# Fitting a minibinder to a folate pathway enzyme

The surface this binder covers is a patchwork of loops, strand and helix, where acidic side chains and lysines sit among histidines and greasy leucine, valine and proline residues. It belongs to 2-amino-4-hydroxy-6-hydroxymethyldihydropteridine pyrophosphokinase from Planctomycetota.

The target sequence: MLETVYIALGANLGNRERNLRNAYEYMSASEDIHTLKISRFYETAPLGGPLQPMFLNAALELQTSLTPHQLLEKLQHIELRMGRIRKEKWGPRTIDIDILLFGDRIVEDDQLKIPHPLMHERIFVLEPLVEIAPDMVHPVLKKTILQIYQEFKTFNQ

The starting minibinder, 63 residues long: MMTKRQKSSFRELFRLYLAYVRQGGRFSPGQELYFNFYLERFNRLMGKDFSQEEMFAILEELR

Predicted structure:
């Protein structure tokens, strides 16, 4: 059964646009993943850690018959193929790929949290996500992405 | 001794409590709902029934 999944993409090393496009192409090439929409690319300042270049961020809508953990494994392999550097937790990254929402599922274990527990607090997630999925309902907050985005902007003005 | 799941839920409670303190004793939108979500999960995993107030007291001692 195909479920709709939302993914966050981020890159701040090398050619950031190419890195986002390459990640999209690797996912599209997977037999078990059907990419549907990708947002525009948004430039944002890095969140915490040492000084780094600005990020480009995007959100991606896909469908898959994979389980959340199977999808996580494939996405981690894509990050590895693209040369993600693991020497520093906060260092520059060729690509970050995060699962934001997986249908209406709630997953809470030591490897995977869905919905992503910080998505509602991150403008670099909310802005691209609201572009492609304003009416998607967050299963923990019971609000649409648009409502969450509007509340975030009001609180942080 | 806490399991990995118990530790993960507790870590989220602590993160949210630190945000609460930093924000002058207030949660931002969504933070309280997530605090209560993780509190319910932590209580279930630990076999406890801590209230928000009781959990705040525990987290304040650790801050």
């Amino acid at each position: 059964m195909l479920e709709t999944v939302y993914i966050a993409l981020g890159a701040n090393l090398g050619n950031r646009e190419r890195n986002l496009r390459n990640a999209y192409e690797y996912m599209s090439a997977s037999e078990d993943i059907h990419t549907l929409k990708i947002s525009r690319f948004y430039e944002t300042a890095p969140l915490g850690g040492p000084l780094q270049p600005m990020f480009l961020n995007a959100a991606l809508e896909l469908q898959t018959s994979l389980t959340p953990h199977q999808l996580l494994e494939k996405l981690q392999h894509i990050e590895l193929r693209m040369g993600r550097i693991r020497k520093e937790k906060w260092g520059p990254r060729t690509i970050d790929i995060d699962i934001l929402l997986f249908g209406d599922r709630i997953v809470e274990d030591d490897q995977l949290k869905i919905p992503h527990p910080l998505m509602h607090e991150r403008i670099f997630v909310l802005e691209p996500l609201v572009e492609i999925a304003p009416d998607m309902v967050h299963p923990v907050l019971k609000k649409t992405i648009l409502q969450i985005y509007q509340e975030f902007k009001t609180f942080n003005q | 001794m806490m399991t990995k799941r118990q530790k993960s839920s507790f870590r989220e409670l602590f993160r949210l409590y630190l945000a609460y303190v930093r924000q002058g004793g207030r949660f931002s939108p969504g933070q309280e709902l997530y605090f209560n979500f993780y509190l319910e999960r932590f209580n279930r995993l630990m076999g406890k029934d801590f209230s928000q107030e009781e959990m705040f007291a525990i987290l304040e001692e650790l801050r």

Nothing here is measured in a lab: structures and binding effects alike are computational predictions. Each variant makes replacements in the best binder so far, the incumbent, and is compared with it.

## 1. Glu12Asn + Phe27Tyr + Tyr34Glu

The binder's Glu12 sits in helix 1, Phe27 in a loop and Tyr34 in helix 2. Their contacts are unknown, because the starting design cannot be placed reliably on the target. The predicted outcome is a loss of affinity. The variant cannot be placed either, so any cost of trading an aromatic ring for an acid is conjecture.

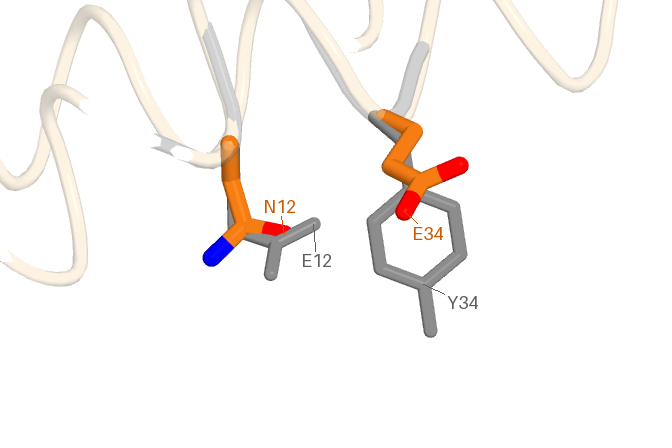
Tyr34Glu and Glu12Asn, with the old binder overlaid on the new pose, old side chains gray and new ones orange; target residues, blue in other close-ups, are too distant to draw. These views use one predicted model apiece and draw its polar contacts as dashes; the discussion ignores those that don't recur across predictions.

## 2. Gln23Asn + Phe37Tyr + Glu61Arg

Each helix gets one replacement, none with known contacts: a shorter amide, an added hydroxyl and a reversed charge. This variant is predicted to be a worse binder than the incumbent. Its position stays uncertain, and so does the cause.

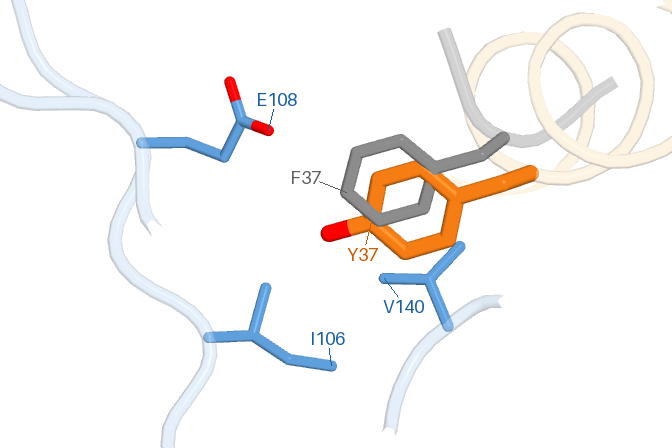
Phe37Tyr beside target Ile106, Glu108 and Val140.

## 3. Ser8Gln + Tyr38Gln

Glutamine replaces both the small Ser8 in binder helix 1 and the aromatic Tyr38 in helix 2. The pair makes computed binding weaker. Added bulk or a lost ring could be responsible, but there is no dependable interface to inspect.

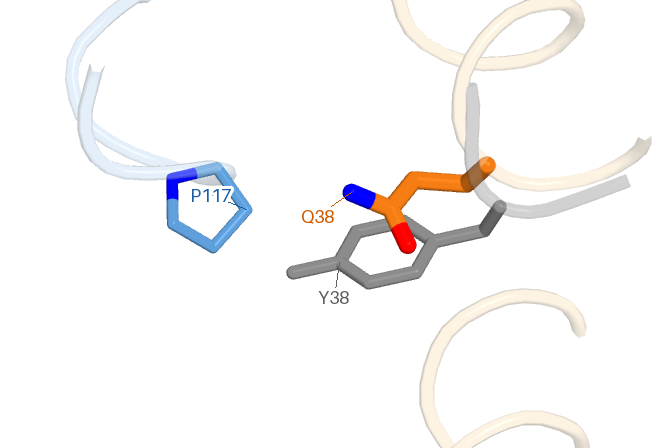
Tyr38Gln near target Pro117, with the old binder overlaid on the new pose.

## 4. Tyr34Phe + Phe37Tyr

These replacements move a hydroxyl about one turn along helix 2, between rings whose partners are unknown. The binder ends up binding worse in the prediction, again without a settled position. Keeping both rings is evidently not enough, which suggests that hydroxyl placement matters.

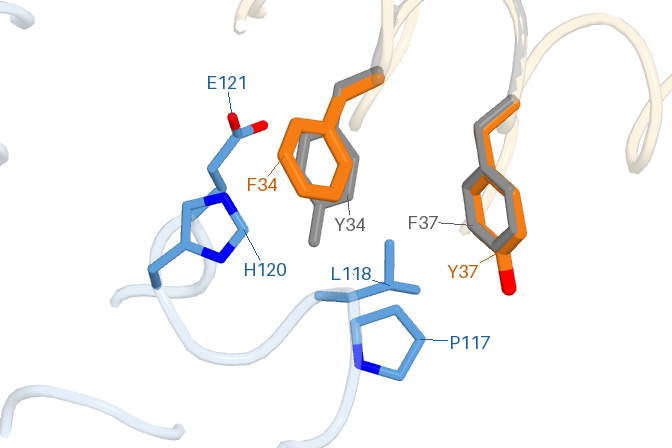
Tyr34Phe and Phe37Tyr with target Pro117, Leu118, His120 and Glu121, the old binder superimposed on the new pose.

## 5. Ser8Ala + Arg41Tyr

The binder's Ser8 loses its hydroxyl, while Arg41 in helix 2 trades a positive charge for a ring. The result is expected to be a weaker binder than the incumbent. Neither design offers trustworthy contacts to explain why.

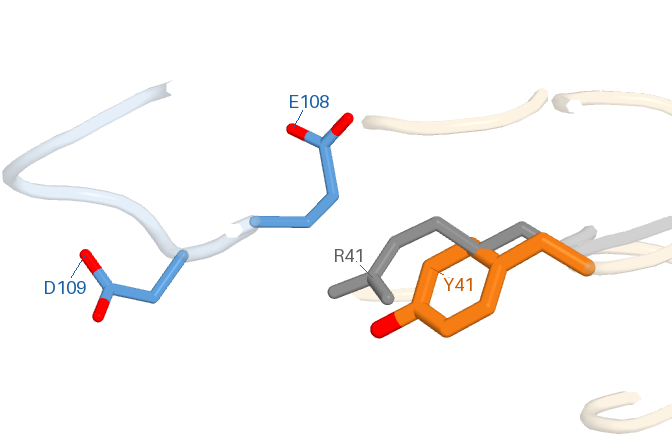
Arg41Tyr beside target Glu108 and Asp109.

## 6. Gly30Ala + Tyr34Asp

In binder helix 2, Gly30 gains a methyl group and Tyr34 becomes a short acid. The binder bearing both is modelled to engage the target less tightly, and its placement remains unresolved. Alanine generally favors a helix and aspartate does not, so the second replacement may outweigh the first.

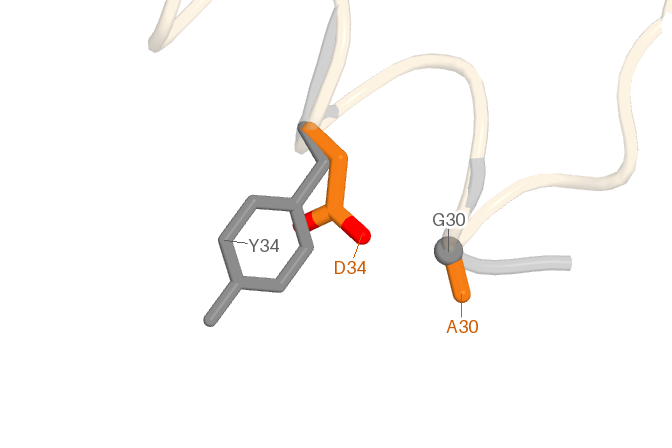
Tyr34Asp and Gly30Ala, the old binder overlaid on the new pose, with no target residue near enough to draw.

## 7. Ala19Arg + Gly30Ser

The binder's Ala19, in helix 1, becomes long and positive, and Gly30 gains a small polar side chain. Neither has a known partner beforehand. The predicted outcome is about the same affinity, so the starting design stays the incumbent.

The variant does, however, take up a defined position. Its Arg19 forms a salt bridge with target Glu121, while its Ser30 rests against target Leu141 and hydrogen bonds to Lys143 and Glu151. Plausible contacts alone do not guarantee a better design.

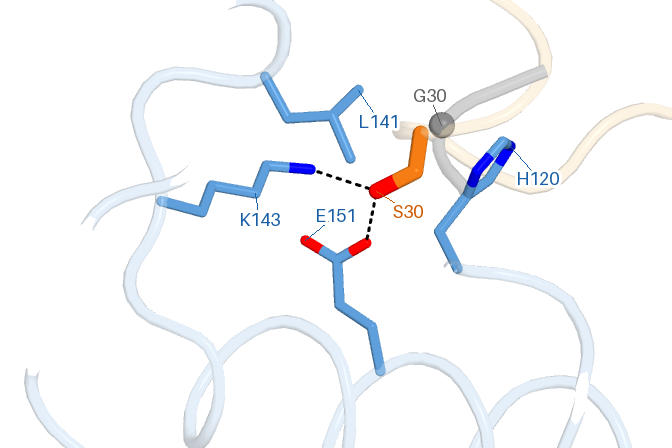
Gly30Ser among target His120, Leu141, Lys143 and Glu151.

## 8. Pro29Leu + Tyr38Arg

Helix 2 of the starting design gives up the rigid Pro29 at its beginning and the ring of Tyr38 further along. This variant is a worse predicted binder than the incumbent. Proline may help define where the helix starts, but no reliable complex emerges to test that idea.

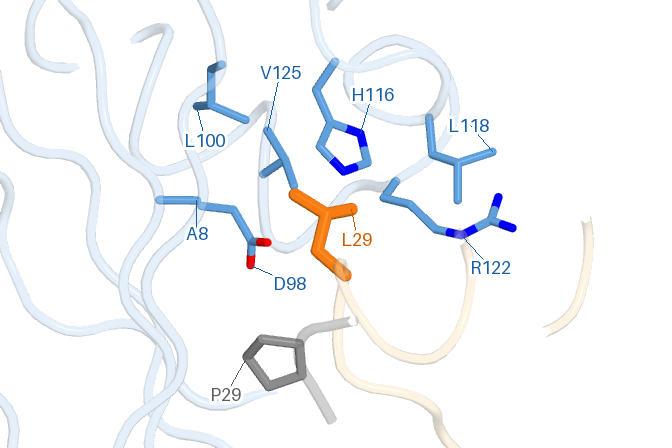
Pro29Leu with target residues including His116, Leu118 and Arg122, the old binder overlaid on the new pose.

## 9. Phe27Trp + Tyr34Val

The binder's loop residue Phe27 grows a larger ring, and Tyr34 shrinks to a branched aliphatic residue. Together they make predicted binding weaker. The docking is uncertain, though this is another setback for a variant lacking Tyr34.

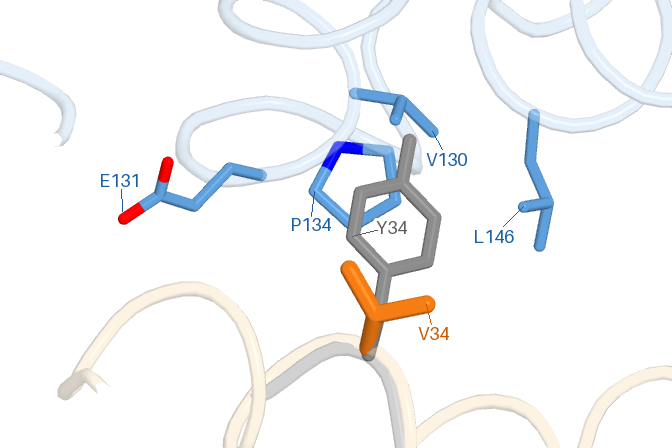
Tyr34Val with target Val130, Glu131, Pro134 and Leu146, the old binder superimposed on the new pose.

## 10. Ser9Thr + Gly30Ser

Ser9 in binder helix 1 gains a methyl group, and Gly30 again becomes serine; neither old residue has established contacts. The binder ends up with better predicted binding and becomes the incumbent.

Its Ser30 nestles against target His120 and Leu141 and hydrogen bonds to Lys143 and Glu151, with a backbone hydrogen bond to Glu151 as well. Binder Thr9 makes no lasting contact. Serine probably anchors the start of helix 2, since its hydroxyl can both donate and accept hydrogen bonds. Yet variant 7 carries it without a gain, so it cannot take sole credit.

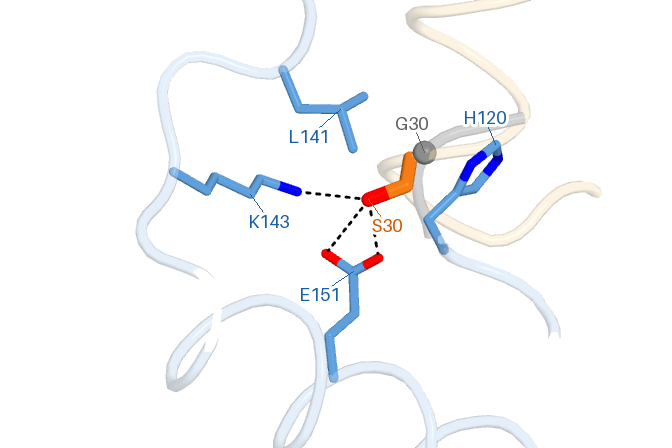
Gly30Ser beside target His120, Leu141, Lys143 and Glu151.

## 11. Glu12Trp + Phe37Tyr

In the new incumbent, Glu12 lies against target Lys113, and Phe37 against target Ile106, Glu108 and Val140. The binder bearing these replacements is predicted to engage the target less tightly. It also loses its defined position. A bulky, neutral tryptophan probably suits the neighboring lysine less well than glutamate does.

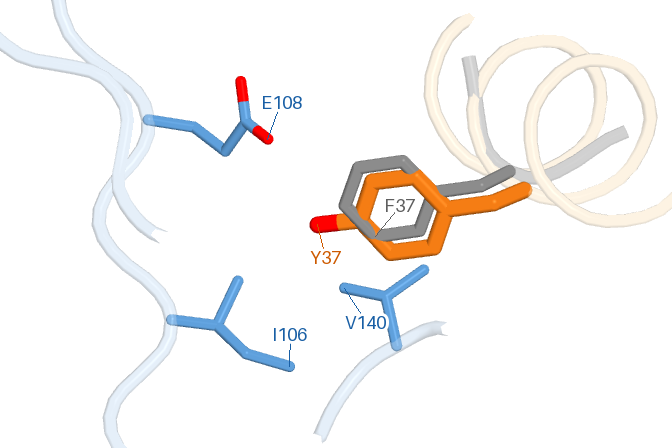
Phe37Tyr with target Ile106, Glu108 and Val140.

## 12. Ala19Arg + Phe37Tyr

The binder's Ala19 has no stable partner, while Phe37 touches target Ile106, Glu108 and Val140. The predicted outcome is a gain of affinity, and both replacements carry forward.

Binder Arg19 makes a salt bridge with target Glu121. Binder Tyr37 gives up target Ile106 but stays against Val140 and Glu108, now hydrogen bonding to that acid. Tyrosine seems suited to this border between greasy and charged surface. Both replacements appear earlier without a gain, so their value probably depends on the rest of the binder.

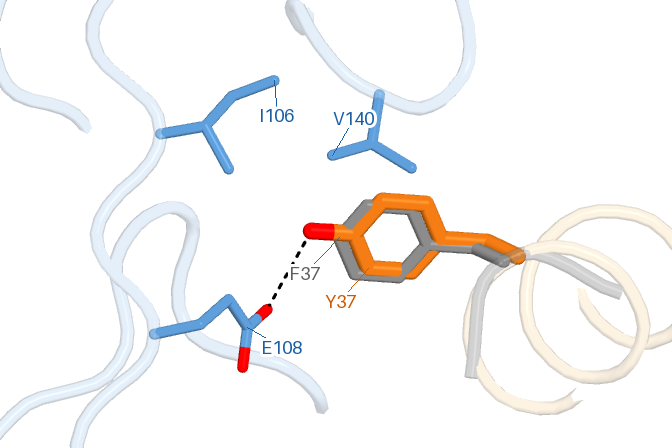
Phe37Tyr next to target Ile106, Glu108 and Val140.

## 13. Glu40Asp + Asp49Asn

Glu40 in binder helix 2 is shortened, and Asp49 in the following loop loses its charge. Neither consistently touches the target. The variant is predicted to be about as good a binder as the incumbent, which stays. The new residues also lack steady contacts, a likely reason for the tie.

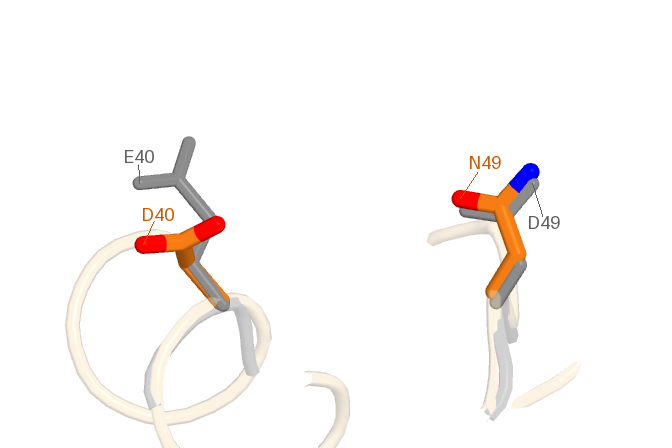
Glu40Asp and Asp49Asn, with no target residue close enough to draw.

## 14. Leu16Asp + Asp49Asn + Phe56Met

Leu16 in binder helix 1 only grazes target Glu121, while the binder's Asp49 and Phe56, the latter in helix 3, lie outside the interface. These replacements make computed binding far weaker, and the binder can no longer be placed. Its Asp16 may repel target Glu121 or destabilize helix 1, though losing Phe56 could also disturb the fold.

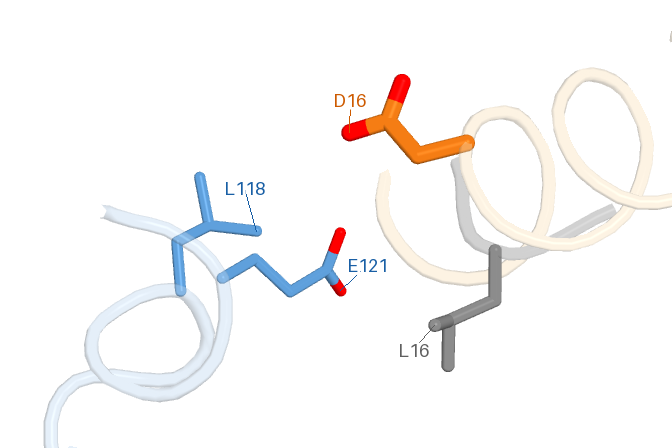
Leu16Asp near target Leu118 and Glu121, with the variant overlaid on the earlier design's pose.

## 15. Arg5Gln + Arg22Glu + Leu33Val

Arg5 and Arg22 in binder helix 1 have no persistent target contacts; Leu33 in helix 2 leans on target Leu141. This variant is expected to be a stronger binder and takes over as incumbent.

Its Val33 keeps the hydrophobic contact with a smaller side chain, while Gln5 and Glu22 remain uninvolved. The contacts do not explain the gain, which might reflect a snugger fit or reduced positive charge.

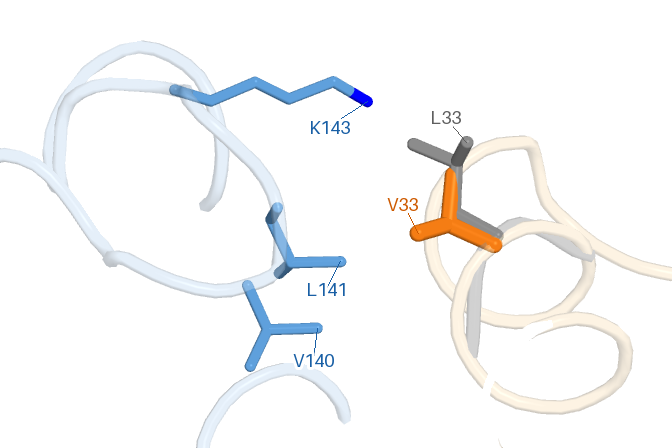
Leu33Val beside target Val140, Leu141 and Lys143.

## 16. Asp49Asn + Ser51Thr

Both residues sit in the binder's loop between helices 2 and 3, without a regular target partner. The binder bearing these replacements is modelled to engage the target about as tightly as the incumbent, and neither is kept. Both positions stay out of the interface, where mild changes apparently matter little.

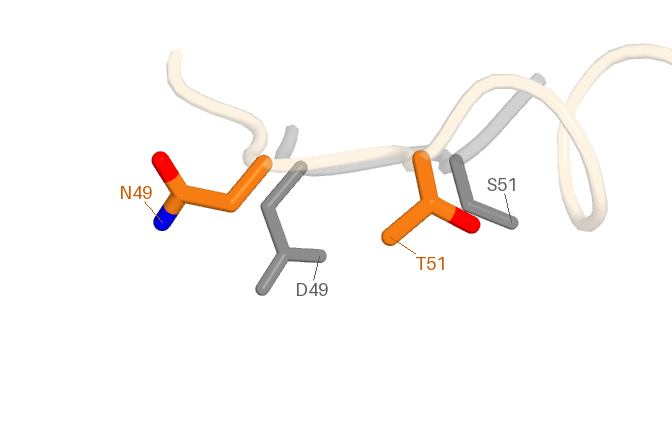
Asp49Asn and Ser51Thr, with no target residue within drawing distance.

## 17. Met2Leu + Phe10Leu + Leu16Asp

The binder's Met2, near its N terminus, and Phe10, in helix 1, make no lasting target contact, while Leu16 brushes target Glu121. The binder ends up binding far worse in the prediction, with no reliable placement. Leu16Asp is shared with variant 14, strengthening the suspicion against an acid here, although it is never tested alone.

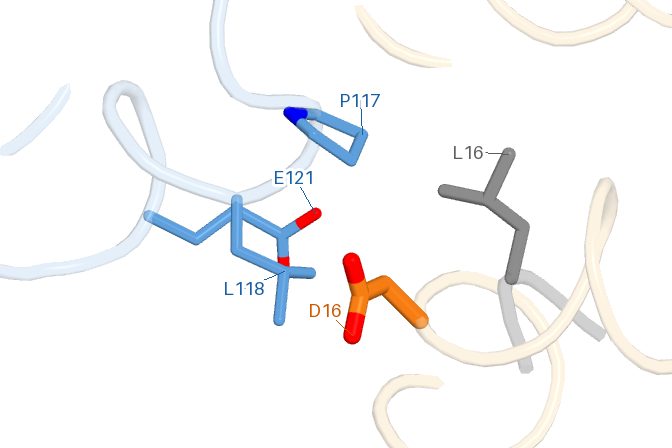
Leu16Asp near target Pro117, Leu118 and Glu121, with the variant superimposed on the earlier design's pose.

## 18. Leu16Ile + Glu40Asp

The binder's Leu16, in marginal contact with target Glu121, becomes its isomer, and Glu40, outside the interface, is shortened. The predicted outcome is a gain of affinity, making this the incumbent.

Neither new residue holds a steady contact, so the interface offers no explanation. Isoleucine preserves the hydrophobic character that aspartate removes and may improve the binder's own packing.

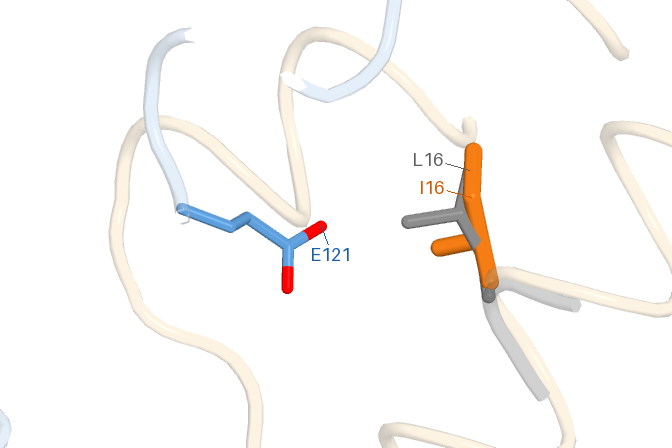
Leu16Ile near target Glu121.

## 19. Glu12Asp + Tyr34Asn

The binder's Glu12 lies against target Lys113 and Pro117, and its Tyr34 against target His120, His138, Val140 and Leu141. This variant is predicted to be a far worse binder than the incumbent, and its position becomes uncertain. Asparagine probably cannot cover the patch that the ring fills, while aspartate may fall short of glutamate's partners.

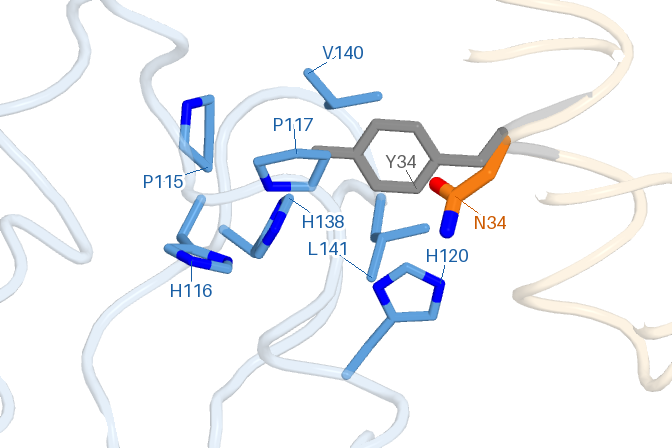
Tyr34Asn with target residues including His120, His138, Val140 and Leu141, the variant overlaid on the earlier design's pose.

## The final design

The best design is variant 18, predicted to bind far better than the start and with a confidently modelled interface. It carries Arg5Gln + Ser9Thr + Leu16Ile + Ala19Arg + Arg22Glu + Gly30Ser + Leu33Val + Phe37Tyr + Glu40Asp.

Its sequence: MMTKQQKSTFRELFRIYLRYVEQGGRFSPSQEVYFNYYLDRFNRLMGKDFSQEEMFAILEELR

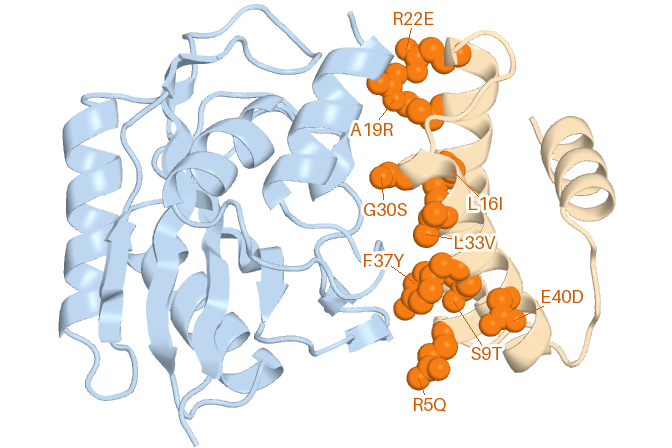
The whole final complex, with the target pale blue, the binder pale orange and side chains that differ from the start as orange spheres.

## What this target wants

The predictions favor an interface built around binder helix 2. A small hydroxyl at position 30 hydrogen bonds to target Lys143 and Glu151, a compact hydrophobic residue at 33 meets target Leu141, and tyrosine at 34 covers target His120, His138, Val140 and Leu141. Further along, the binder's Tyr37 and Tyr38 hydrogen bond to target Glu108, and its Arg41 reaches that residue's backbone.

Target Glu121 is met by positive and polar partners: salt bridges from Arg15 and Arg19 in binder helix 1, and a hydrogen bond from binder Gln31. The binder's Ser8 and Glu12 engage target Lys113, while its Gln23, Arg26 and Ser28 gather around target Phe155.

Because replacements always come in groups, the warnings are inferences. The predictions favor keeping binder position 16 hydrophobic and avoiding an acid there, and they disfavor every variant that gives up the binder's Glu12 or Tyr34.